Designing a minibinder against a Rothia PTS subunit IIA

The target is subunit IIA of a PTS sugar transporter from an unclassified Rothia, possibly one domain of the full protein.

Target sequence: MFGFRRKKRTATLSTASYTPEELFSPVQGTYKPLNLVGDPVFSSGLLGEGYAVEATEKTINAPVSGRIVLIQNTLQACAICTPQGAEVLIHIGVDVAQRNHYGLKALVETGTQITAGEPLLRISREKEYASTPLPEVMVMVTNMKNFGVNITNNDVREVSSGEHIGYTKPR

The site includes a largely hydrophobic stretch of helix and loop (Pro40, Val41, Phe42, Leu46, Leu47) with Asp39 at its edge. Strand residues Leu70, Glu87 and Leu89, loops carrying Gln72 and Thr142 to Lys145, and helical Val96 and Arg99 make up most of the rest. All structures and binding outcomes here come from computation, and none has been measured.

The starting binder, 69 residues in three helices: SEEEFERRKEEKKEKYREILKQYGLEKAEAQLEYAEGLYLKYPAFEGLKEALEERVEYLRKEKKKSGEN

This is the structural model for those sequences.
């Protein structure tokens, strides 16, 4: 007996139709468009599309829900892959002379799931660096072939940690 | 694929070459040291790192020429 039965497949919403995913402020501070960041490596948009927040708090929270796929050795960068496949890079600071002033601590491990608003990194800088301003925290979608961002209010303004900023934009 | 990754890396590297012309030696060296500490799995970042390596090499040669004279 050599018959095959085909299962009826439910149509899958595939690579042509993704659901936008919410992006939040990772920290309390001053929101600004990414193009206003003080270093052209970041402000050019070549690493990704996104935004920045000049931090006024020391705990940096996840700006998006997903799986943590990267925590950089110096802790200045980590990446979250969203359920829809957007790759979101969180980058701490632009000034290499100040990178060692923050005393960064990871609060999560690579491979774990995280929900937007949960603690990701902490700044535990030493007393001798107390005069260094807290960093710009950049949030960038890096797989720009497949995703961008959609931000409705791009004005420089004060934001709370966990404040809604925008959405991923499937392409 | 590895070919698509390399193509995208080279595209970003070329754009970074132009941007990095505004970097002097000290800034390029500091940024390269930073970039060498990052995980390098996506094309834009690898392109940036390679462009920084080229910029640093170029500026070191220019400084050596000036120092010899």
């Amino acid at each position: 007996m050599f018959g095959f039965r085909r299962k009826k497949r439910t149509a899958t919403l595939s690579t042509a139709s993704y659901t936008p995913e919410e992006l939040f402020s990772p920290v309390q501070g001053t929101y600004k468009p990414l193009n206003l960041v003080g270093d052209p490596v970041f402000s050019s948009g070549l690493l990704g599309e996104g935004y920045a927040v000049e931090a006024t708090e020391k705990t940096i929270n996840a700006p998006v829900s997903g799986r943590i796929v990267l925590i950089q050795n110096t802790l200045q960068a980590c990446a979250i892959c969203t359920p829809q496949g957007a790759e979101v890079l969180i980058h701490i600071g632009v000034d290499v002379a100040q990178r060692n002033h923050y005393g960064l601590k990871a609060l999560v491990e690579t491979g774990t799931q995280i929900t937007a608003g949960e603690p990701l990194l902490r700044i535990s800088r030493e007393k001798e660096y107390a005069s260094t301003p807290l960093p710009e925290v950049m949030v960038m979608v890096t797989n720009m072939k497949n995703f961008g961002v959609n931000i409705t209010n791009n004005d420089v303004r004060e934001v709370s940690s966990g404040e809604h900023i925008g959405y991923t934009k499937p392409r | 694929s590895e070919e698509e990754f390399e193509r995208r890396k080279e595209e970003k590297k070329e754009k970074y070459r132009e941007i990095l012309k505004q970097y002097g030696l000290e800034k390029a060296e500091a940024q390269l040291e930073y970039a060498e500490g990052l995980y390098l799995k996506y094309p834009a970042f690898e392109g940036l790192k390679e462009a920084l390596e080229e910029r640093v090499e170029y500026l070191r040669k220019e400084k050596k020429k000036s120092g010899e004279n």

Its first helix lies along the target's Pro40, Leu46 and Leu47, its second reaches Asp39, His91 and Val96, and its third touches Val41 and Leu47. Substitutions are always in the binder, and each variant is compared with its parent, the best design so far.

The first variant combines I19M, Y23L, G37R and L38M. Ile19 packs on target Pro40, Tyr23 hydrogen-bonds to Asp39 and rests on Val41, and Gly37 and Leu38 make little contact. Predicted binding deteriorates sharply. No reliable pose emerges, so the cause cannot be traced among the four.

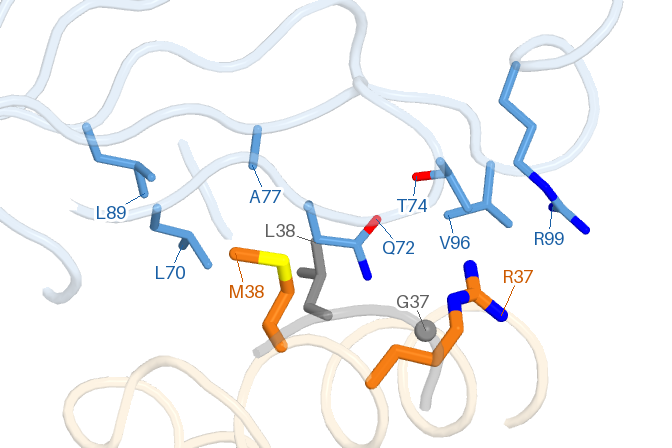
L38M and G37R near target Leu70, Gln72, Leu89 and Arg99, with old side chains gray, new ones orange and target residues blue. Dashes in these pictures mark polar contacts in a single prediction; only those that persist from model to model count as bonds in the text.

K27N and F45V replace a lysine salt-bridged to target Asp39 and a third-helix ring lying on Leu47. In this binder, the pair does not appreciably alter predicted binding. Both new residues only graze the target, while the binder's Arg8 and Leu40 pick up target Lys145 and Leu70. Either the old contacts are dispensable here or the new ones compensate.

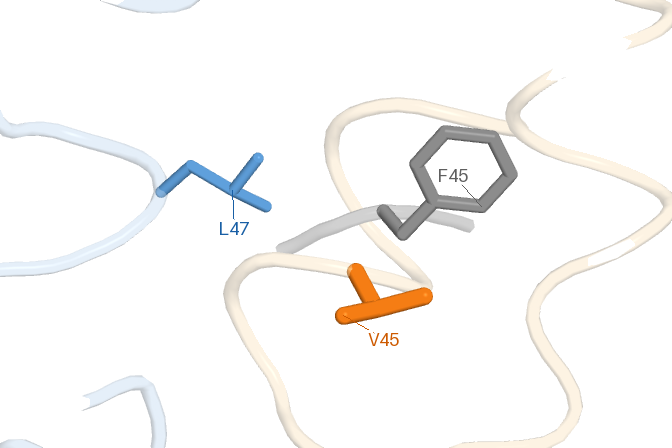
F45V beside target Leu47.

Y42E changes a loop tyrosine that just brushes target Thr142. The variant is predicted to perform better than the parent and takes its place. Glu42 packs on target Asn143, and the binder's Tyr34 trades its hydrogen bond to His91 for bonds to Gln76 and Arg99. Better seating may be the reason, but the contacts explain the gain poorly, since Glu42 also lies near the like-charged target Glu87.

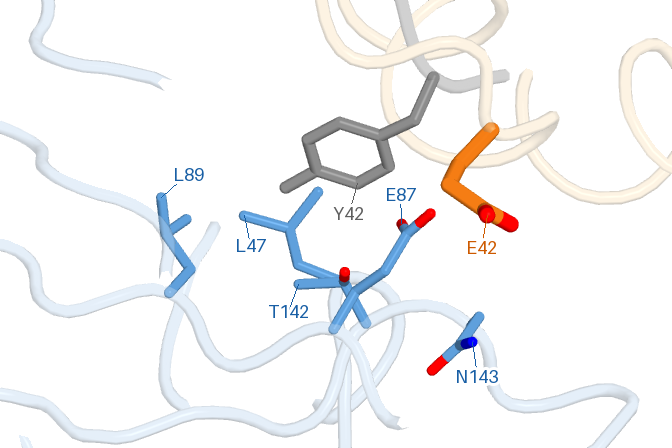
Y42E with target Leu47, Glu87, Leu89, Thr142 and Asn143.

Y16V and Y23H replace two tyrosines, one covering target Val41, Leu46 and Leu47 from the first helix, the other bonded to Asp39 from the following loop. Modelled binding falls steeply. Val16 reaches only Leu46, and His23 loses the hydrogen bond and scarcely meets Val41. Both are probably too short to cover this hydrophobic stretch.

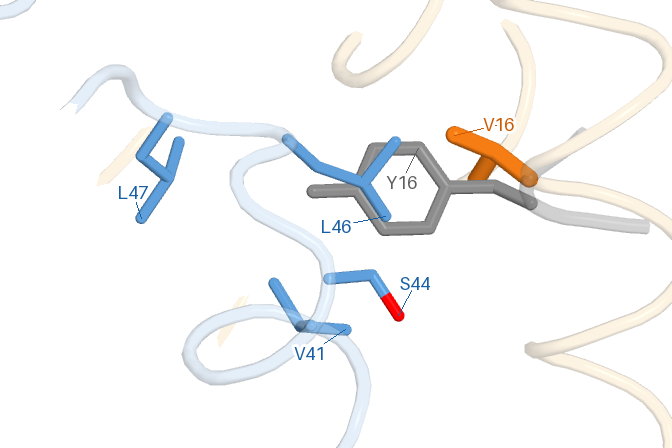
Y16V against target Val41, Ser44, Leu46 and Leu47.

Q31P, Y34Q, E42V and F45N come together. Gln31 skims the target, Tyr34 bonds to its Gln72, Gln76 and Arg99, Glu42 lies on Asn143, and Phe45 covers Leu47, Leu89 and Thr142. The set greatly reduces predicted binding, and no dependable pose is found. Proline may disrupt the second helix, and two aromatic contacts go at once.

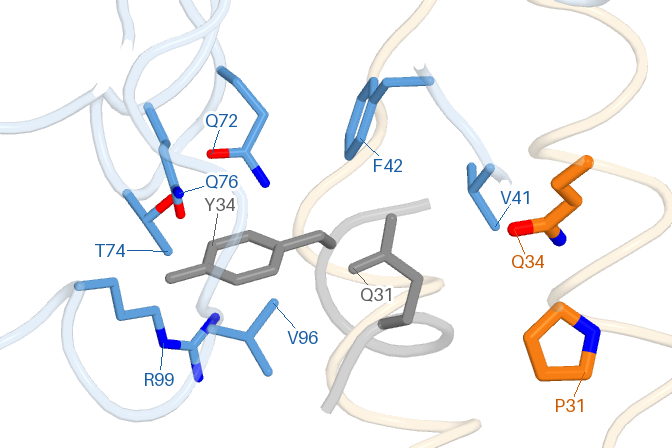
Y34Q and Q31P, laid onto the earlier design's pose, near target Phe42, Gln72, Gln76 and Arg99.

Y16F and G37S alter the tyrosine that packs on target Val41, Leu46 and Leu47 and bonds to the Val41 backbone, and a second-helix glycine that grazes Gln72. The variant outperforms the parent in the prediction, and both substitutions are carried forward. Phe16 keeps all three packing partners, so the hydroxyl seems unnecessary, while Ser37 hydrogen-bonds to Gln72. The binder's Tyr34 also moves onto target Gln72 and His91. Which substitution matters more is unresolved.

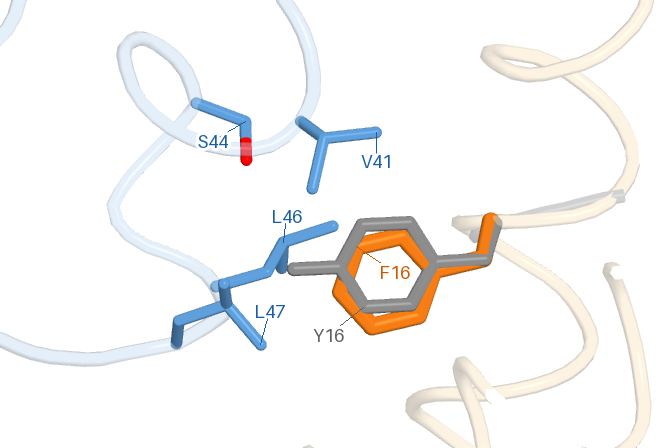
Y16F against target Val41, Ser44, Leu46 and Leu47.

R8A, I19Q, Y23E and E42M change residues that touch, respectively, target Lys145, Pro40 and Val41, Asp39 and Val41, and Thr142 and Asn143. Predicted binding deteriorates badly. The pose shifts, Ala8 and Glu23 lose the target, Gln19 keeps only Pro40, and Met42 finds Leu70 and Ala79. Polar replacements likely suit Val41 poorly, and Asp39 may repel Glu23.

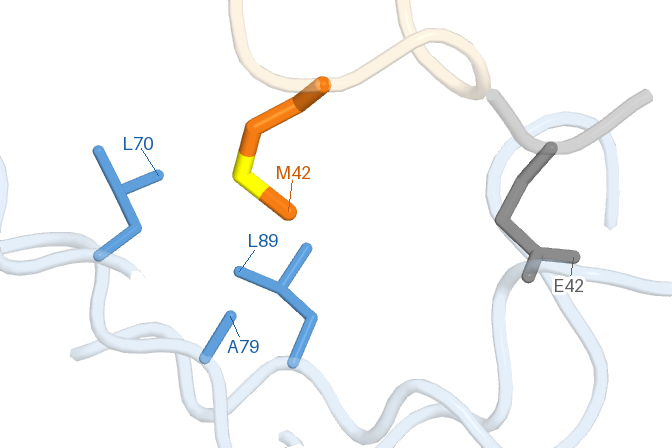
E42M near target Leu70, Ala79 and Leu89, with the old binder laid onto the new pose.

The next variant carries I19E, Y23F, Y34L and F45E. Ile19 and Tyr23 share target Val41, Tyr34 engages Gln72 and His91, and Phe45 covers Leu47 and Leu89. These substitutions markedly weaken computed binding. In a shifted pose, Glu19 and Phe23 touch only Pro40, Leu34 lies on Phe42 and His91, and Glu45 makes no lasting contact. Charges placed against nonpolar surface and the lost bond to Asp39 are plausible causes.

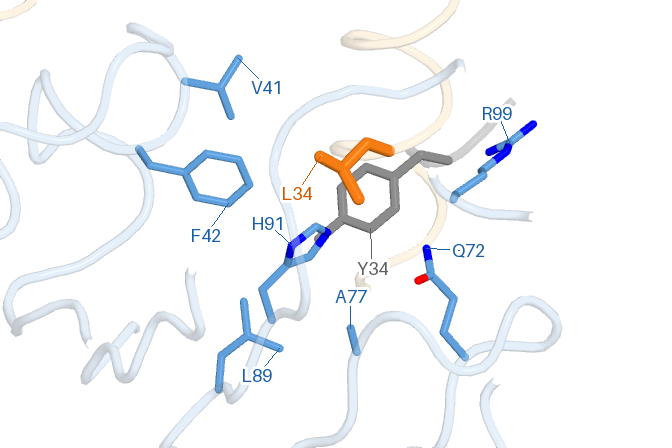
Y34L among target Val41, Phe42, Gln72 and His91.

E4Q, Y34K, E42Q and F45M replace a glutamate that grazes target Lys145, the tyrosine on Gln72 and His91, the glutamate near Glu87, and the ring on Leu47, Leu89 and Thr142. This variant is predicted to perform worse than the parent. Gln4 changes little, Lys34 loses His91, and Met45 retains only Leu47. Gln42 turns the like-charge approach to Glu87 into a hydrogen bond, but that apparently cannot offset the other changes.

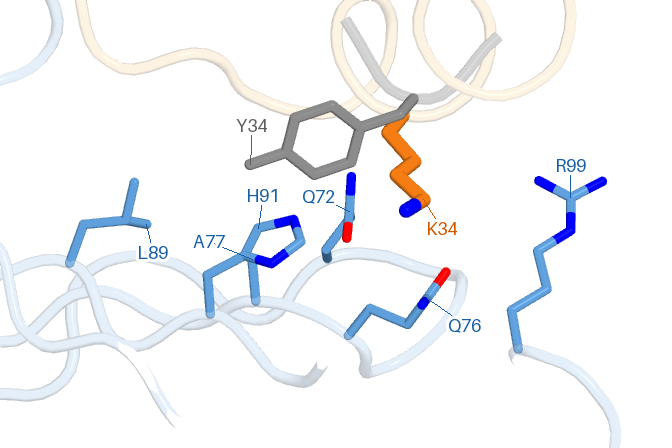
Y34K near target Gln72, Gln76, His91 and Arg99.

A30F and A44N enlarge two helical alanines, which sit on target Val96 and Leu47. Predicted binding remains comparable, and the parent stays. Phe30 packs on Val96 and Arg99, and Asn44 bonds to the backbones of Leu47 and Thr142. The binder's Tyr34 and Leu40 lose contacts with target Gln72 and Leu89, which may cancel any gain.

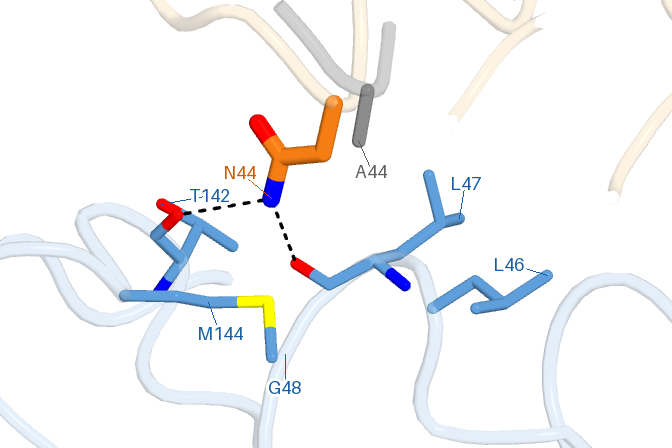
A44N beside target Leu46, Leu47, Gly48, Thr142 and Met144.

E4Q, F16Y, Y34L and F45Y alter the glutamate near target Lys145 and the rings on Leu46, His91 and Leu89, respectively. Together they reduce expected binding considerably. Tyr16 regains its bond to the Val41 backbone, Leu34 packs on Gln72, His91 and Val96 without hydrogen bonds, and Tyr45 loses Thr142. These modest differences do not readily account for so large a drop.

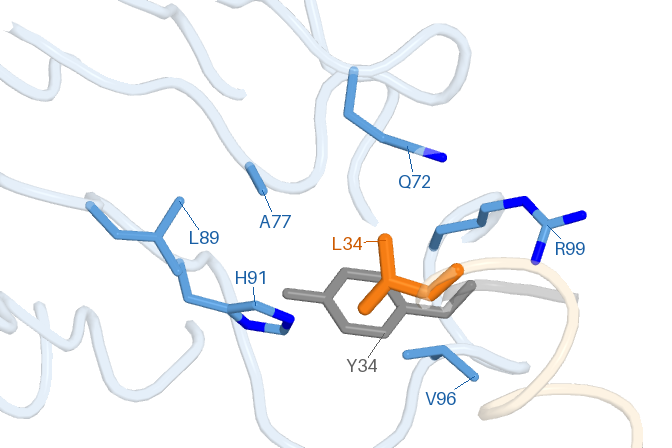
Y34L near target Gln72, His91, Val96 and Arg99.

K15E, Q22E, K27E and S37K change residues that pack on target Leu46, graze Pro40, pair with Asp39 and bond to Gln72, in that order. The variant is predicted to fare far worse than the parent. The binder adopts a different pose, with Glu15 on Lys145, Lys37 brushing Val96, and Glu22 and Glu27 out of contact. Added negative charge around Asp39 may help displace it.

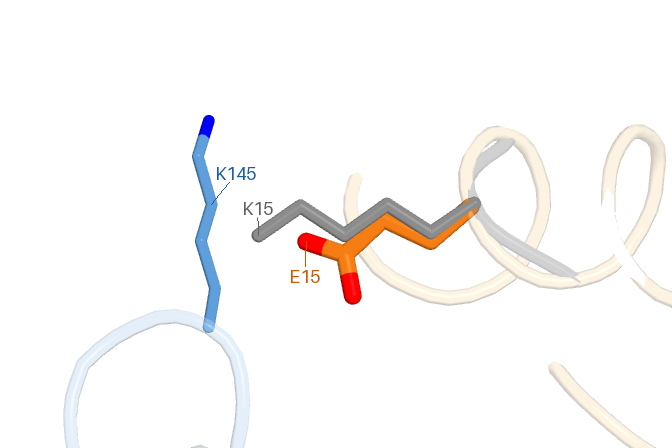
K15E beside target Lys145, with the old binder laid onto the new pose.

L38W replaces a loop leucine packed on target Leu70 and Leu89. Modelled binding stays about level. Trp38 leaves both leucines and merely skims Gln72, which suggests that this packing is not essential and that the loop can accommodate bulk. The parent is kept.

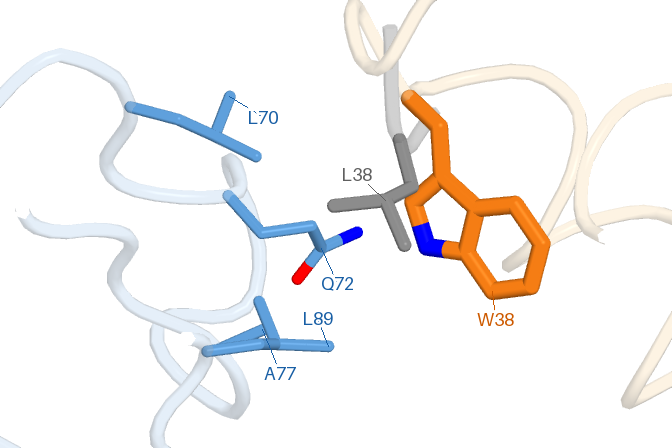
L38W near target Leu70, Gln72, Ala77 and Leu89.

Y23D and L40K replace the tyrosine on target Asp39 and Val41 and a loop leucine on Leu89. The pair lowers predicted binding. Neither new residue holds a steady contact. Aspartate is probably repelled by Asp39, and lysine is a poor partner for a leucine surface.

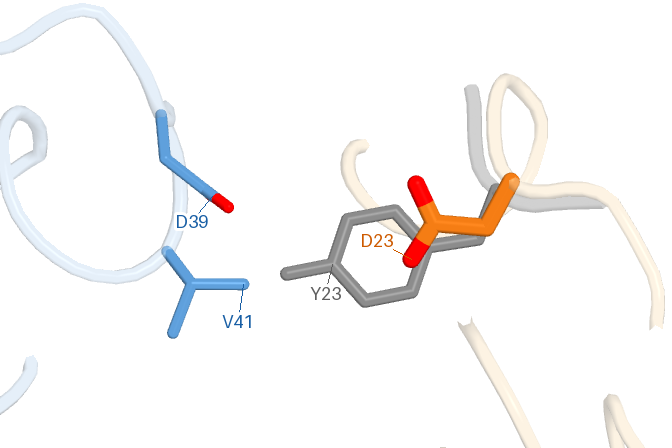
Y23D beside target Asp39 and Val41.

F16M and L38V change the ring spanning target Val41, Leu46 and Leu47 and the leucine on Leu70 and Leu89. In the prediction, this variant falls behind the parent. Met16 loses Leu47, Val38 loses Leu70, and the binder's Lys12 no longer bonds to the target's Leu46 backbone. The first helix may be less well seated.

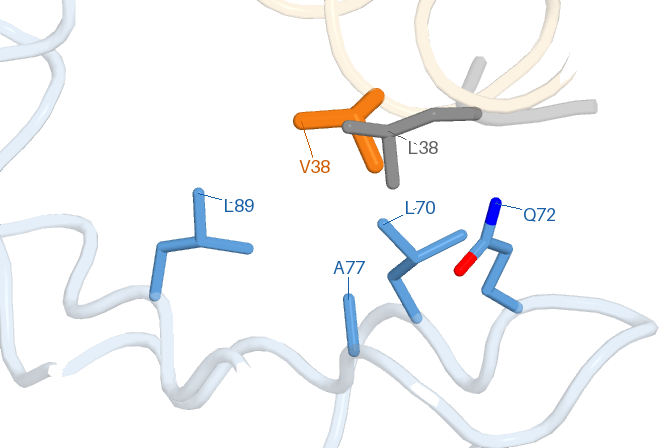
L38V near target Leu70, Gln72, Ala77 and Leu89.

K15E, Y34S, S37K and E42F replace the lysine on target Leu46, the tyrosine on Gln72 and His91, the serine bonded to Gln72, and the glutamate on Thr142 and Asn143. Predicted binding deteriorates greatly. Glu15 stays on Leu46, Ser34 bonds to Gln72 and touches Val96, and Phe42 keeps only Thr142. Lys37 gives up its hydrogen bond and approaches target Arg99, a likely repulsion, though it is not tested alone.

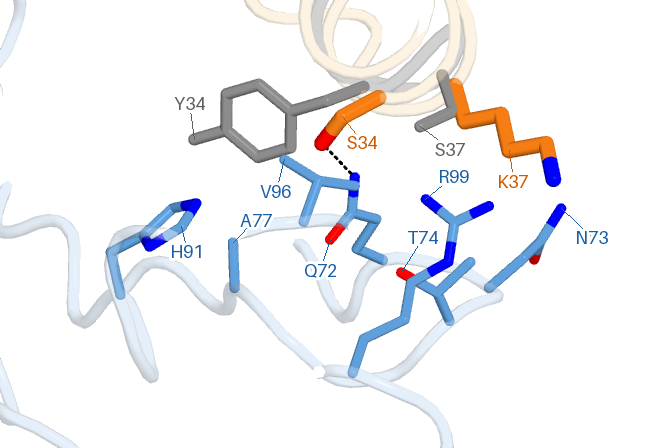
Y34S and S37K near target Gln72, Asn73, His91, Val96 and Arg99.

F16L, Q31M, Y34S and S66K change the ring on target Val41, Leu46 and Leu47, a glutamine on Val96, the tyrosine on Gln72 and His91, and a third-helix serine without target contact. The combination boosts predicted binding and becomes the parent. Leu16 keeps only Leu46, Met31 packs on target Phe42, Ser34 bonds to Gln72 through backbone and side chain, and Lys66 stays clear. New hydrophobic packing beside a small polar anchor may be the advantage, although no substitution is isolated. Y34S also appeared in the previous variant, so its companions evidently matter.

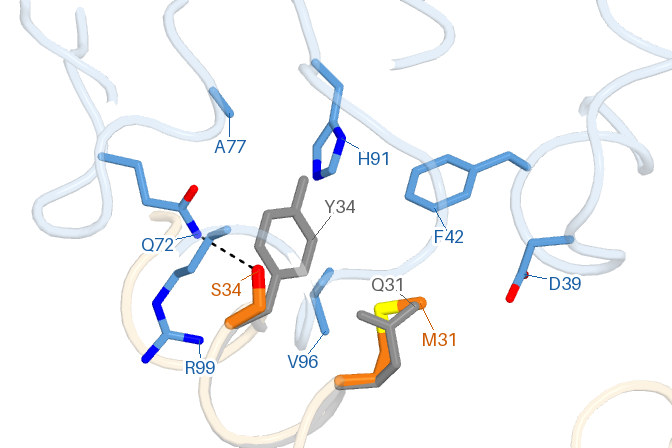
Y34S and Q31M near target Phe42, Gln72, His91 and Val96.

L16V and K27Y replace the leucine on target Leu46 and the lysine paired with Asp39. The variant is predicted to perform much worse than the parent. Val16 still touches Leu46 and Tyr27 bonds to Asp39, but the binder's Tyr23 and Lys12 lose their hydrogen bonds to Asp39 and the Leu46 backbone. Since Asn27 was tolerated, the lost salt bridge alone is an unlikely explanation. Tyr27 may compete with Tyr23, and valine, a poor helix former, may unsettle the first helix.

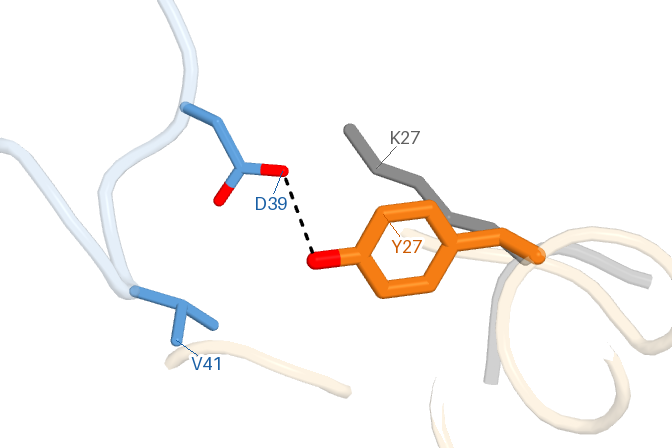
K27Y beside target Asp39 and Val41.

The best design overall carries Y16L, Q31M, Y34S, G37S, Y42E and S66K. It is predicted to bind far better than the start, with a confidently modelled interface.

Final sequence: SEEEFERRKEEKKEKLREILKQYGLEKAEAMLESAESLYLKEPAFEGLKEALEERVEYLRKEKKKKGEN

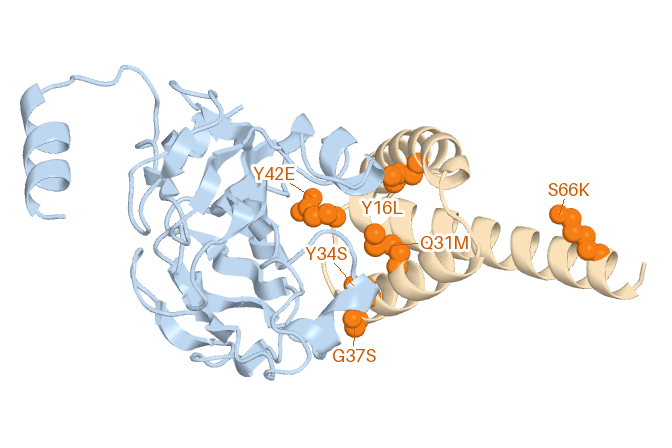
The final complex, with the target pale blue, the binder pale orange and side chains that differ from the start as orange spheres.

The predictions favor a binder that covers the target's Pro40, Val41, Phe42, Leu46 and Leu47 with nonpolar side chains: isoleucine at binder position 19, leucine or phenylalanine at 16, methionine at 31, and Phe45 and Leu48 from the third helix. Tyr23 suits the edge of this patch, packing on Val41 while bonding to Asp39. Every variant that replaces it loses ground, though always with other substitutions present. The binder's Lys12 secures the Leu46 backbone and Lys27 pairs with Asp39, although that salt bridge appears negotiable.

Around target Gln72, the predictions favor small hydrogen-bonding residues, the serines at binder positions 34 and 37. Glutamate at 42, lying on target Asn143, is the only substitution shown to help by itself, while positions 30, 38 and 44 tolerate larger side chains without predicted gain. The features to avoid, all inferred from combined substitutions, are acidic residues facing target Asp39, charges on the hydrophobic surface, long basic side chains at binder position 37 near target Arg99, valine at 16 and proline within the second helix.